# Mutating a minibinder against a Dactylosporangium DUF7691 family protein

Target sequence: MGERVLSYAIMPYKVRLDALNDVLALRDEVLFAWVSDHCRADLTEHDKWFETARPAADYLADLMLGRPDVDEDVHLYGYCVKTLCELWGVPLENEGWWGMRYGWFSTVSSTVAQAGVTYDFTSLIFGGPGVDVPDPGDFPAMGHITRDTVQSHLDRLNGVDRAAIGDRQVVEAVDQVRSWLQQCRQEDMDLVCFYH

Starting minibinder, 89 residues: DRLLHPKTRAVIRGFIQEVLDEAVRANPSATLEELLETLDGNARDIFRGVKEAVAGGPDANVTFDEFKEQFLVLANLGARRVEKELAAQ

The two are predicted to dock like this:
């Protein structure tokens, strides 16, 4: 990630969290070496951007090899999970949630509520990524929707009276979340989101 | 926009924790919404403390608008941790 600017963007991925967690449970040193090498550019950008004393690759090793969590710069665990989602998941289009300051979540939720549906869009970026990481209390914000609940989320958002919404940006934001959920349903995958 | 320095974010998290600790002591049944309202109501006071703590550092010139956008995310993370801890009791 070169010079890192705070994007205020949801970075959504479709991924099988069960497969990802199974891989992490392998404690496979050969696989870790391969991943570390394959993702070297991304890990180097984390090192450069965050200027932490402990390298990002060590955080990745903690995840992949089952080492004890450290209590310093724990936010690196989240960025390592994002790197794994880049590698083994599929990034989704996010134009409707790119460059949107945090107040946007409230704006979308309240507009959708006025159109008849209660849906808290902040739930996309909170609650954790579906991989056991220490809670940093810090960026990236991370959330997920499991594949077995995707349909219930989609059913709620499909209830939105889109004709009642005057703000085109809000309609596009809602449609984009619906698109993520629809793709996850089609492929029987989880939705994992990072906000940074 | 840029991500505030890690030391600055640590200071922000510290103030958030102080506000949350007091809010829970005053109302052990506080909801997530109530915790977030309390944090929002303290945003200006927290900003003042942050400005004092980061004077002379890389974020010495942070504006309230820059602070507030990241504060809202950090506040949410802190409040949700407290909510989870309360539910576990």
């Amino acid at each position: 990630m070169g010079e890192r600017v705070l994007s205020y963007a949801i970075m959504p991925y479709k991924v099988r969290l069960d497969a990802l967690n199974d891989v992490l449970a392998l404690r496979d040193e050969v696989l870790f070496a391969w991943v570390s090498d394959h993702c070297r550019a991304d890990l180097t950008e984390h090192d450069k951007w965050f200027e932490t004393a402990r390298p990002a690759a060590d955080y990745l090793a903690d995840l992949m090899l089952g080492r004890p969590d450290v209590d310093e710069d724990v936010h690196l665990y989240g960025y390592c999970v994002k790197t794994l989602c880049e590698l083994w998941g599929v990034p989704l289009e996010n134009e409707g949630w790119w460059g949107m300051r945090y107040g946007w979540f409230s704006t979308v939720s309240s507009t959708v509520a006025q159109a008849g549906v209660t849906y808290d869009f902040t739930s996309l970026i909170f609650g954790g990524p579906g991989v056991d990481v220490p809670d940093p209390g810090d960026f990236p914000a991370m959330g997920h929707i499991t594949r077995d609940t995707v349909q219930s989320h989609l059913d709620r958002l499909n209830g939105v009276d889109r004709a009642a919404i005057g703000d085109r940006q809000v309609v596009e934001a809602v449609d984009q979340v619906r698109s993520w959920l629809q793709q996850c349903r089609q492929e029987d995958m989880d939705l994992v989101c990072f906000y940074h | 926009d840029r991500l505030l320095h890690p030391k600055t974010r640590a200071v922000i998290r510290g103030f958030i924790q102080e506000v949350l600790d007091e809010a829970v002591r005053a109302n052990p049944s506080a909801t997530l919404e109530e915790l977030l309202e309390t944090l929002d109501g303290n945003a200006r006071d927290i900003f003042r403390g942050v400005k004092e703590a980061v004077a002379g550092g890389p974020d010495a010139n942070v504006t309230f608008d820059e602070f507030k956008e990241q504060f809202l995310v950090l506040a949410n993370l802190g409040a949700r941790r407290v909510e989870k801890e309360l539910a576990a009791q």

The site on this DUF7691 protein consisted mostly of loops. It offered aromatic surfaces at Tyr8, Tyr102, Phe126, Phe139 and Tyr195, a positive charge at Arg101 and a negative one at Asp138. The binder laid helix 3 across the aromatics, supported by its N-terminal loop and helix 1.

All structures and binding outcomes here came from computation, and none was measured. Each mutant was built on the incumbent, the best design so far, and all mutations were in the binder.

## Mutant 1: Glu69→Val + Leu74→Gln + Asn76→Tyr + Arg80→Asn

On helix 3, Glu69 had contacted target Tyr8, Arg101 and Tyr102, while Leu74 lay against Asp138 and Phe139. Asn76 had hydrogen-bonded to target Tyr102 and, like Arg80, touched Phe126.

Predicted affinity fell sharply, and the starting design stayed. No reliable pose emerged, so the damage could not be traced to a particular mutation.

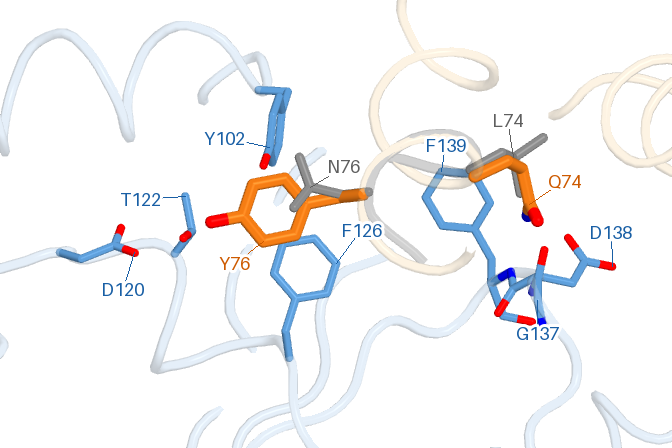
Asn76→Tyr + Leu74→Gln, laid onto the earlier pose, with old side chains gray, new ones orange and target residues, including Tyr102, Phe126 and Phe139, blue. The close-ups each come from a single predicted structure, whose polar contacts are dashed; the text goes by what most predictions agree on, which may be fewer bonds.

## Mutant 2: Glu69→Leu

Glu69 had rested against target Tyr8 and Arg101 while hydrogen-bonding to the backbone of Tyr102.

Leucine was predicted to be deleterious and was dropped. It kept the packing, but a hydrocarbon side chain cannot form that hydrogen bond, which probably explained the decline. Some packing on target Leu6 and Phe139 also disappeared.

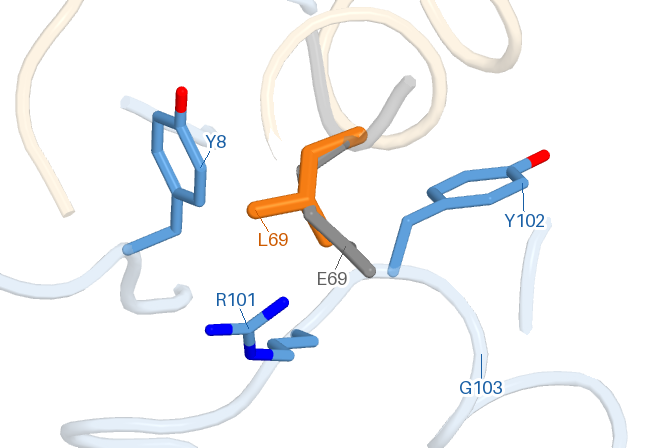
Glu69→Leu beside target Tyr8, Arg101 and Tyr102.

## Mutant 3: Gln70→Asn + Lys84→Arg

On helix 3, Gln70 had touched target Leu6 and Phe139, whereas Lys84 had no lasting partner.

The pair was predicted to bind better and became the incumbent. Asn70 hydrogen-bonded to target Tyr8 while retaining Phe139, and Arg84 formed a salt bridge with target Asp135. Binder Arg2 also gained a backbone hydrogen bond to Tyr8. The shorter amide, arginine's longer reach, or both may have helped.

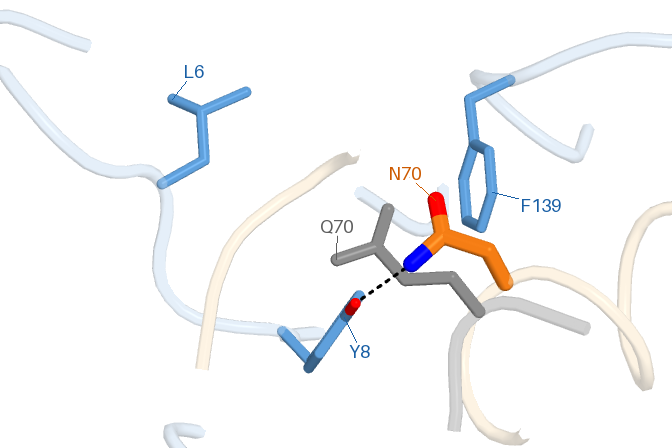
Gln70→Asn among target Leu6, Tyr8 and Phe139.

## Mutant 4: Lys68→Tyr

Lys68 sat on helix 3 without consistently touching the target.

Predicted affinity rose, and tyrosine was carried forward. It made no steady target contact either. Binder Pro6 newly met target Phe50, but the contacts gave no direct explanation for the gain.

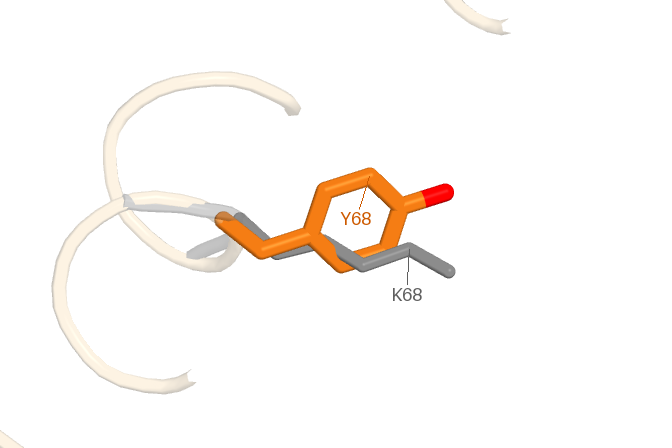
Lys68→Tyr, with no target residue near enough to draw.

## Mutant 5: His5→Met + Phe15→Ala + Leu72→Ile + Gly78→Leu

Leu72 on helix 3 had leaned on target Tyr102. His5 in the N-terminal loop, Phe15 on helix 1 and Gly78 on helix 3 had no regular target partners.

The combination was predicted to be beneficial, and all four were kept. Ile72 still met Tyr102, while Met5 and Leu78 grazed target Glu51 and Gly137, respectively. Binder Leu77 reached target Ala141, and binder Arg81 engaged both the charge and the backbone of Asp135, although the Pro6 contact vanished. Replacing a flexible glycine may have steadied helix 3, but no mutation was tested alone.

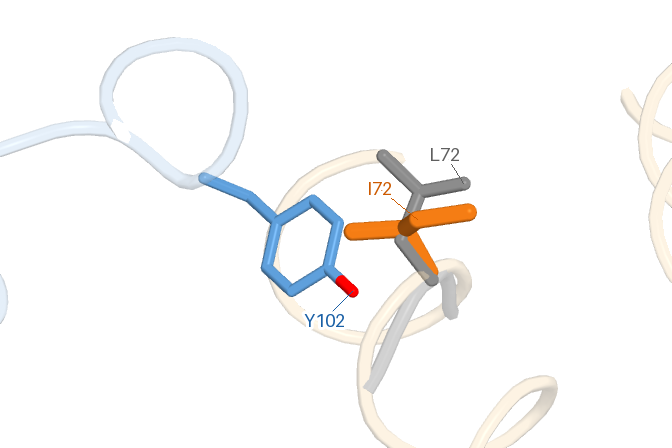
Leu72→Ile against target Tyr102.

## Mutant 6: Leu78→Phe

Leu78 had only brushed target Gly137.

The swap was predicted to be neutral, so leucine remained. Phenylalanine packed more fully on Gly137, but binder Arg81 lost its hydrogen bond to the Asp135 backbone, perhaps cancelling any benefit.

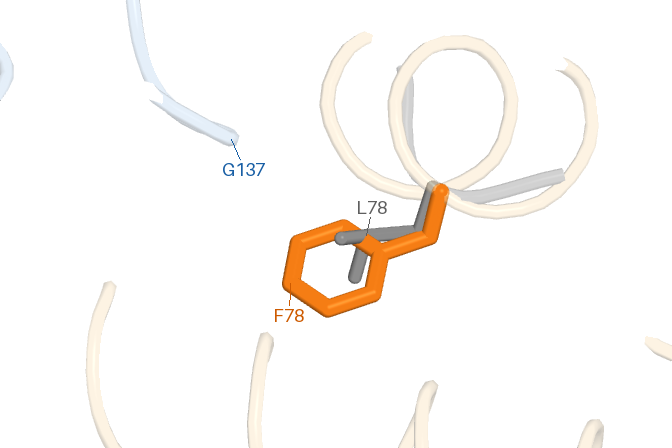
Leu78→Phe next to target Gly137.

## Mutant 7: Asp1→Gln + Arg9→Tyr + Arg13→Lys + Asp65→Tyr

N-terminal Asp1 and helix 3's Asp65 had formed salt bridges with target Arg101. Arg9 and Arg13 on helix 1 had done likewise with target Asp138.

This mutant was predicted to bind far worse and was discarded. It could not be placed with confidence. Only position 13 kept its charge, so weakened electrostatic pairing was a plausible cause.

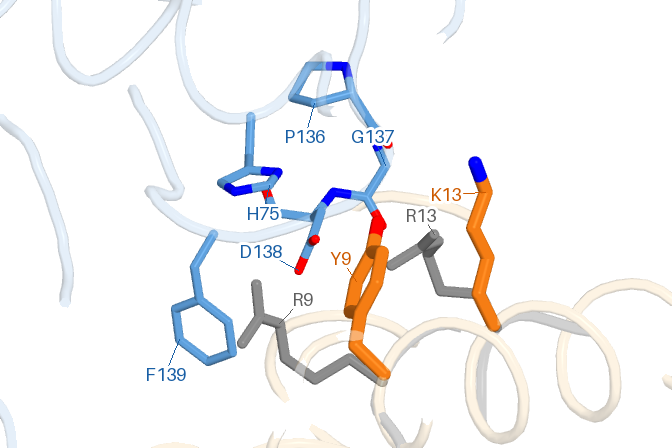
Arg9→Tyr + Arg13→Lys, laid onto the earlier pose near target Gly137, Asp138 and Phe139.

## Mutant 8: Asp1→Thr + Arg80→Ile

Asp1 had touched target Tyr8 besides pairing with Arg101. Arg80 had hydrogen-bonded to target Thr122 and lain against Phe126.

Predicted affinity dropped steeply, and the incumbent stood. In a shifted pose, Thr1 merely skimmed target Leu6 and Tyr8, and Ile80 met Thr122 and Phe126 without hydrogen bonding. Binder Arg9 also lost its bridge to Asp138. The replaced polar groups may have helped hold the binder in register.

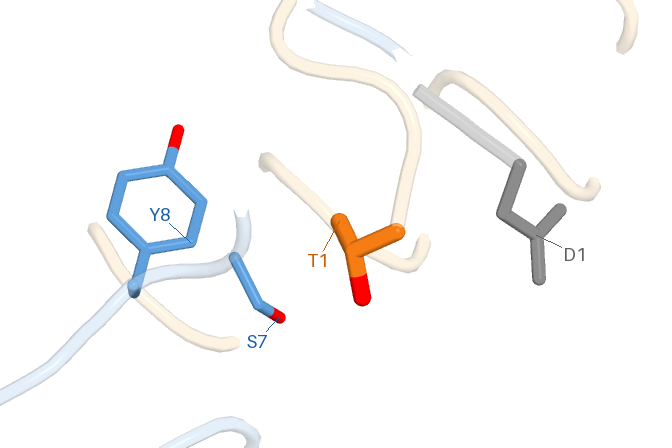
Asp1→Thr near target Ser7 and Tyr8, with the old binder laid onto the new pose.

## Mutant 9: Leu77→Phe + Arg84→Lys

Leu77 on helix 3 had nestled among target Phe126, Gly137, Asp138 and Ala141, and Arg84 had paired with Asp135.

The pair was predicted to be strongly deleterious and was rejected. Phe77 additionally reached target Pro136 and Pro140, but Lys84 lost the salt bridge, and binder Leu74 left Phe139. Crowding by the ring, the missing bridge, or both could have outweighed the wider packing.

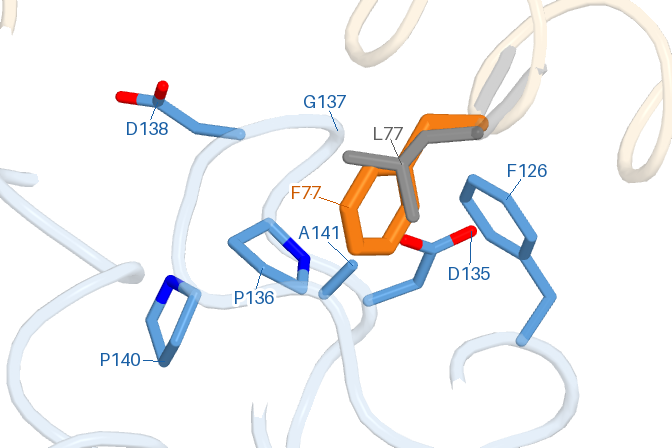
Leu77→Phe among target Phe126, Pro136, Gly137, Asp138, Pro140 and Ala141.

## Mutant 10: Glu69→Gln

In the incumbent, Glu69 still touched target Tyr8 and Arg101 and hydrogen-bonded to the Tyr102 backbone.

Predicted affinity was essentially unchanged, and glutamate stayed. Glutamine preserved those contacts and added a hydrogen bond to target Tyr195. Set beside the leucine in mutant 2, this suggested that hydrogen bonding mattered more here than negative charge.

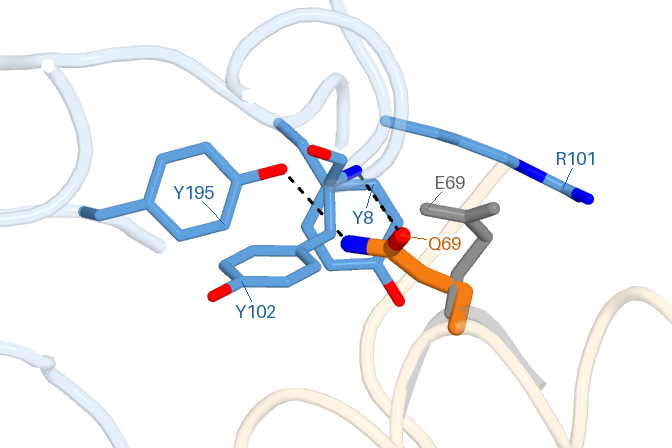
Glu69→Gln with target Tyr8, Arg101, Tyr102 and Tyr195.

## Mutant 11: Arg9→Ala + Val73→Ala

Arg9 had bridged to target Asp138 and touched Phe139. Val73 on helix 3 had sat among target Tyr102, Phe139 and Tyr195.

The double mutant was predicted to bind much worse and was set aside. It adopted a different pose, with both alanines near target Trp34. Trimming these side chains probably removed too much charge pairing and nonpolar packing to hold the original arrangement.

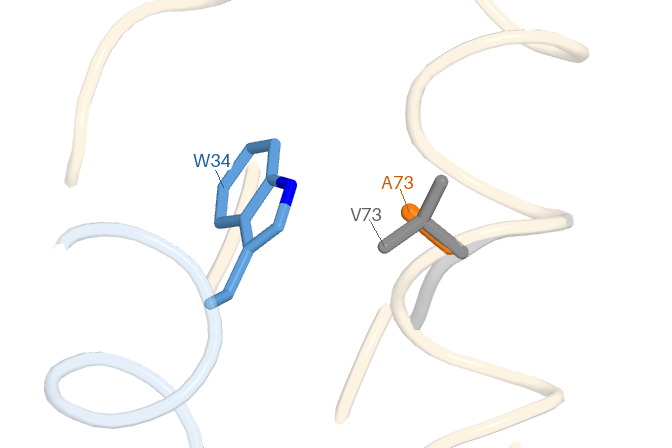
Val73→Ala near target Trp34, with the old binder laid onto the new pose.

## Mutant 12: Arg13→His + Leu77→Ile

Arg13 had formed a salt bridge with target Asp138, and Leu77 had lain between target Phe126 and the loop around Gly137.

Predicted affinity fell, and neither mutation was kept. His13, likely uncharged, traded the bridge for a hydrogen bond to the Gly137 backbone. Ile77 kept all of leucine's partners. The lost bridge was the visible suspect, though isoleucine's different branching could also have contributed.

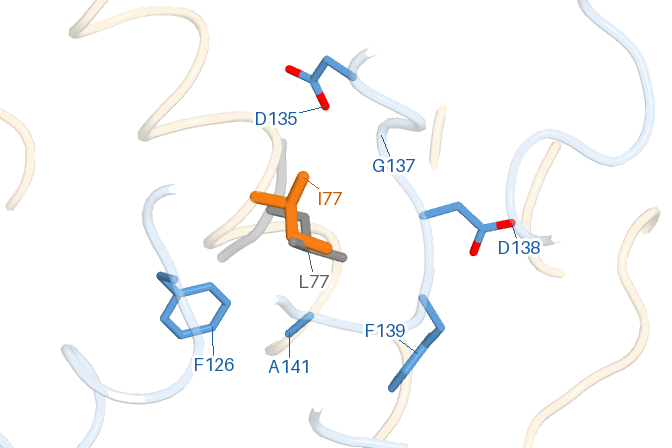
Leu77→Ile beside target Phe126, Gly137, Asp138 and Ala141.

## Mutant 13: Met5→Thr + Pro58→Val + Ile72→Leu + Leu78→Gly

Met5 and Leu78 had lightly touched target Glu51 and Gly137, and Ile72 had rested on Tyr102. Pro58, in a loop, had no stable target contact.

The set was predicted to be deleterious, leaving the incumbent in place. Leu72 still met Tyr102, but the other three made no lasting contact, and binder Leu77 lost target Ala141. This partial reversal of mutant 5 fitted a supporting role for Leu78 without establishing it.

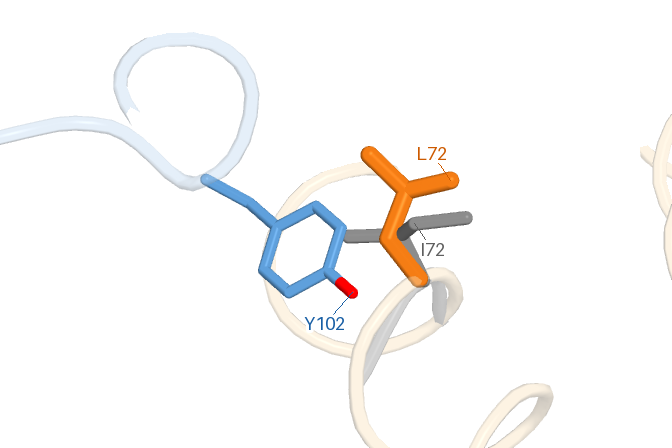
Ile72→Leu against target Tyr102.

## Mutant 14: Leu3→Phe + Leu77→Met

Leu3 in the N-terminal loop had lain against target Phe139, while Leu77 occupied its niche beside target Phe126.

This mutant was predicted to bind worse and was not retained. Phe3 contacted target Tyr8 instead, and Met77 kept leucine's neighbours. Binder Asp1 lost its bridge to Arg101, and binder Leu74 came away from Phe139. The larger ring may have displaced the N-terminal loop, although methionine's effect could not be separated.

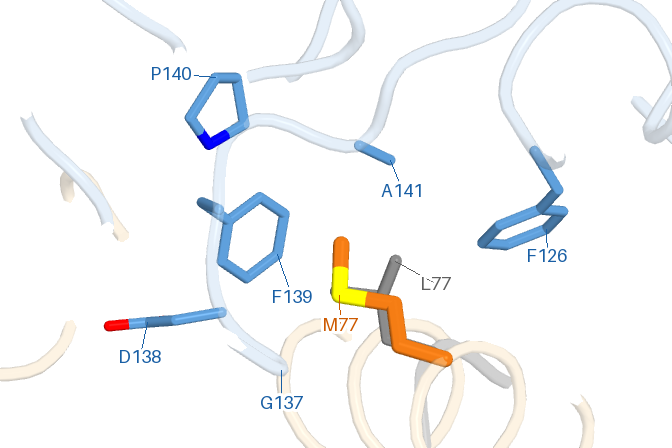
Leu77→Met among target Phe126, Gly137, Asp138 and Ala141.

## Mutant 15: Arg2→Val + Met5→Pro + Glu69→Ala + Arg80→Met

In the N-terminal loop, Arg2 had made a backbone hydrogen bond to target Tyr8, and Met5 had grazed Glu51. Glu69 and Arg80 had hydrogen-bonded to target Tyr102 and Thr122, respectively.

Predicted affinity fell a long way, and the incumbent held. The pose shifted, leaving Val2 and Pro5 without steady partners and Ala69 just reaching target Leu6. Met80 packed broadly around target Phe105, Ile125 and Phe126, but binder Asp1 and Arg9 lost their salt bridges. The added nonpolar contact apparently could not replace the polar anchors.

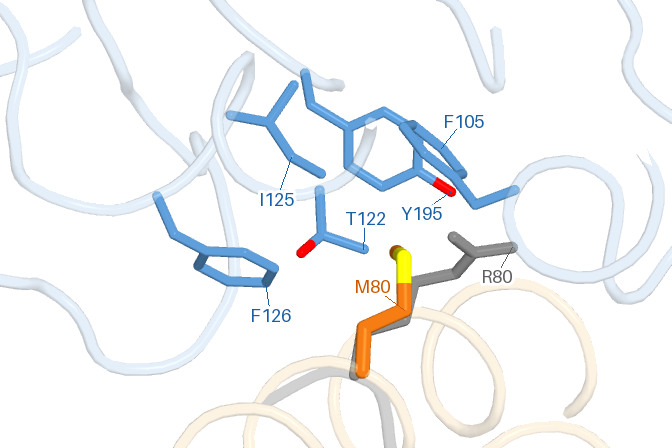
Arg80→Met among target Phe105, Thr122, Ile125, Phe126 and Tyr195, with the old binder laid onto the new pose.

## The final design

Mutant 5 was the best overall and was predicted to bind far better than the starting design. It carried His5→Met + Phe15→Ala + Lys68→Tyr + Gln70→Asn + Leu72→Ile + Gly78→Leu + Lys84→Arg, and its interface was modelled with confidence.

Final sequence: DRLLMPKTRAVIRGAIQEVLDEAVRANPSATLEELLETLDGNARDIFRGVKEAVAGGPDANVTFDEFYENFIVLANLLARRVERELAAQ

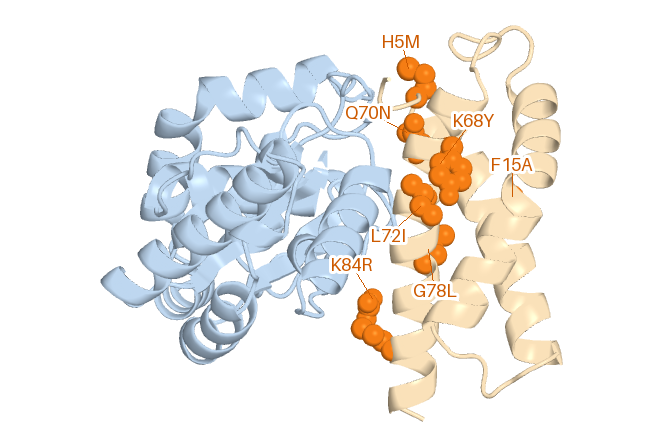
The final complex, with the target pale blue, the binder pale orange and side chains that differ from the start as orange spheres.

## What this target wants from a binder

The predictions favored an aliphatic face on helix 3, with Ile72, Val73, Leu74 and Leu77 covering target Tyr102, Phe126, Phe139 and Tyr195. Around it, binder Glu69, Asn70, Asn76 and Arg80 supplied hydrogen bonds, and glutamine served about equally at 69. They also favored Tyr68, for unclear reasons, and accepted leucine or phenylalanine at 78.

Complementary charges completed the preferred interface: binder Asp1 and Asp65 faced target Arg101, Arg9 and Arg13 faced target Asp138, and Arg81 and Arg84 faced target Asp135.

The clearest thing to avoid was a nonpolar residue at 69. On the less certain evidence of combined mutations, the predictions also disfavored removing salt bridges, shrinking Val73, and replacing Leu3, Leu77 or Arg80, even when the new side chain touched more of the target.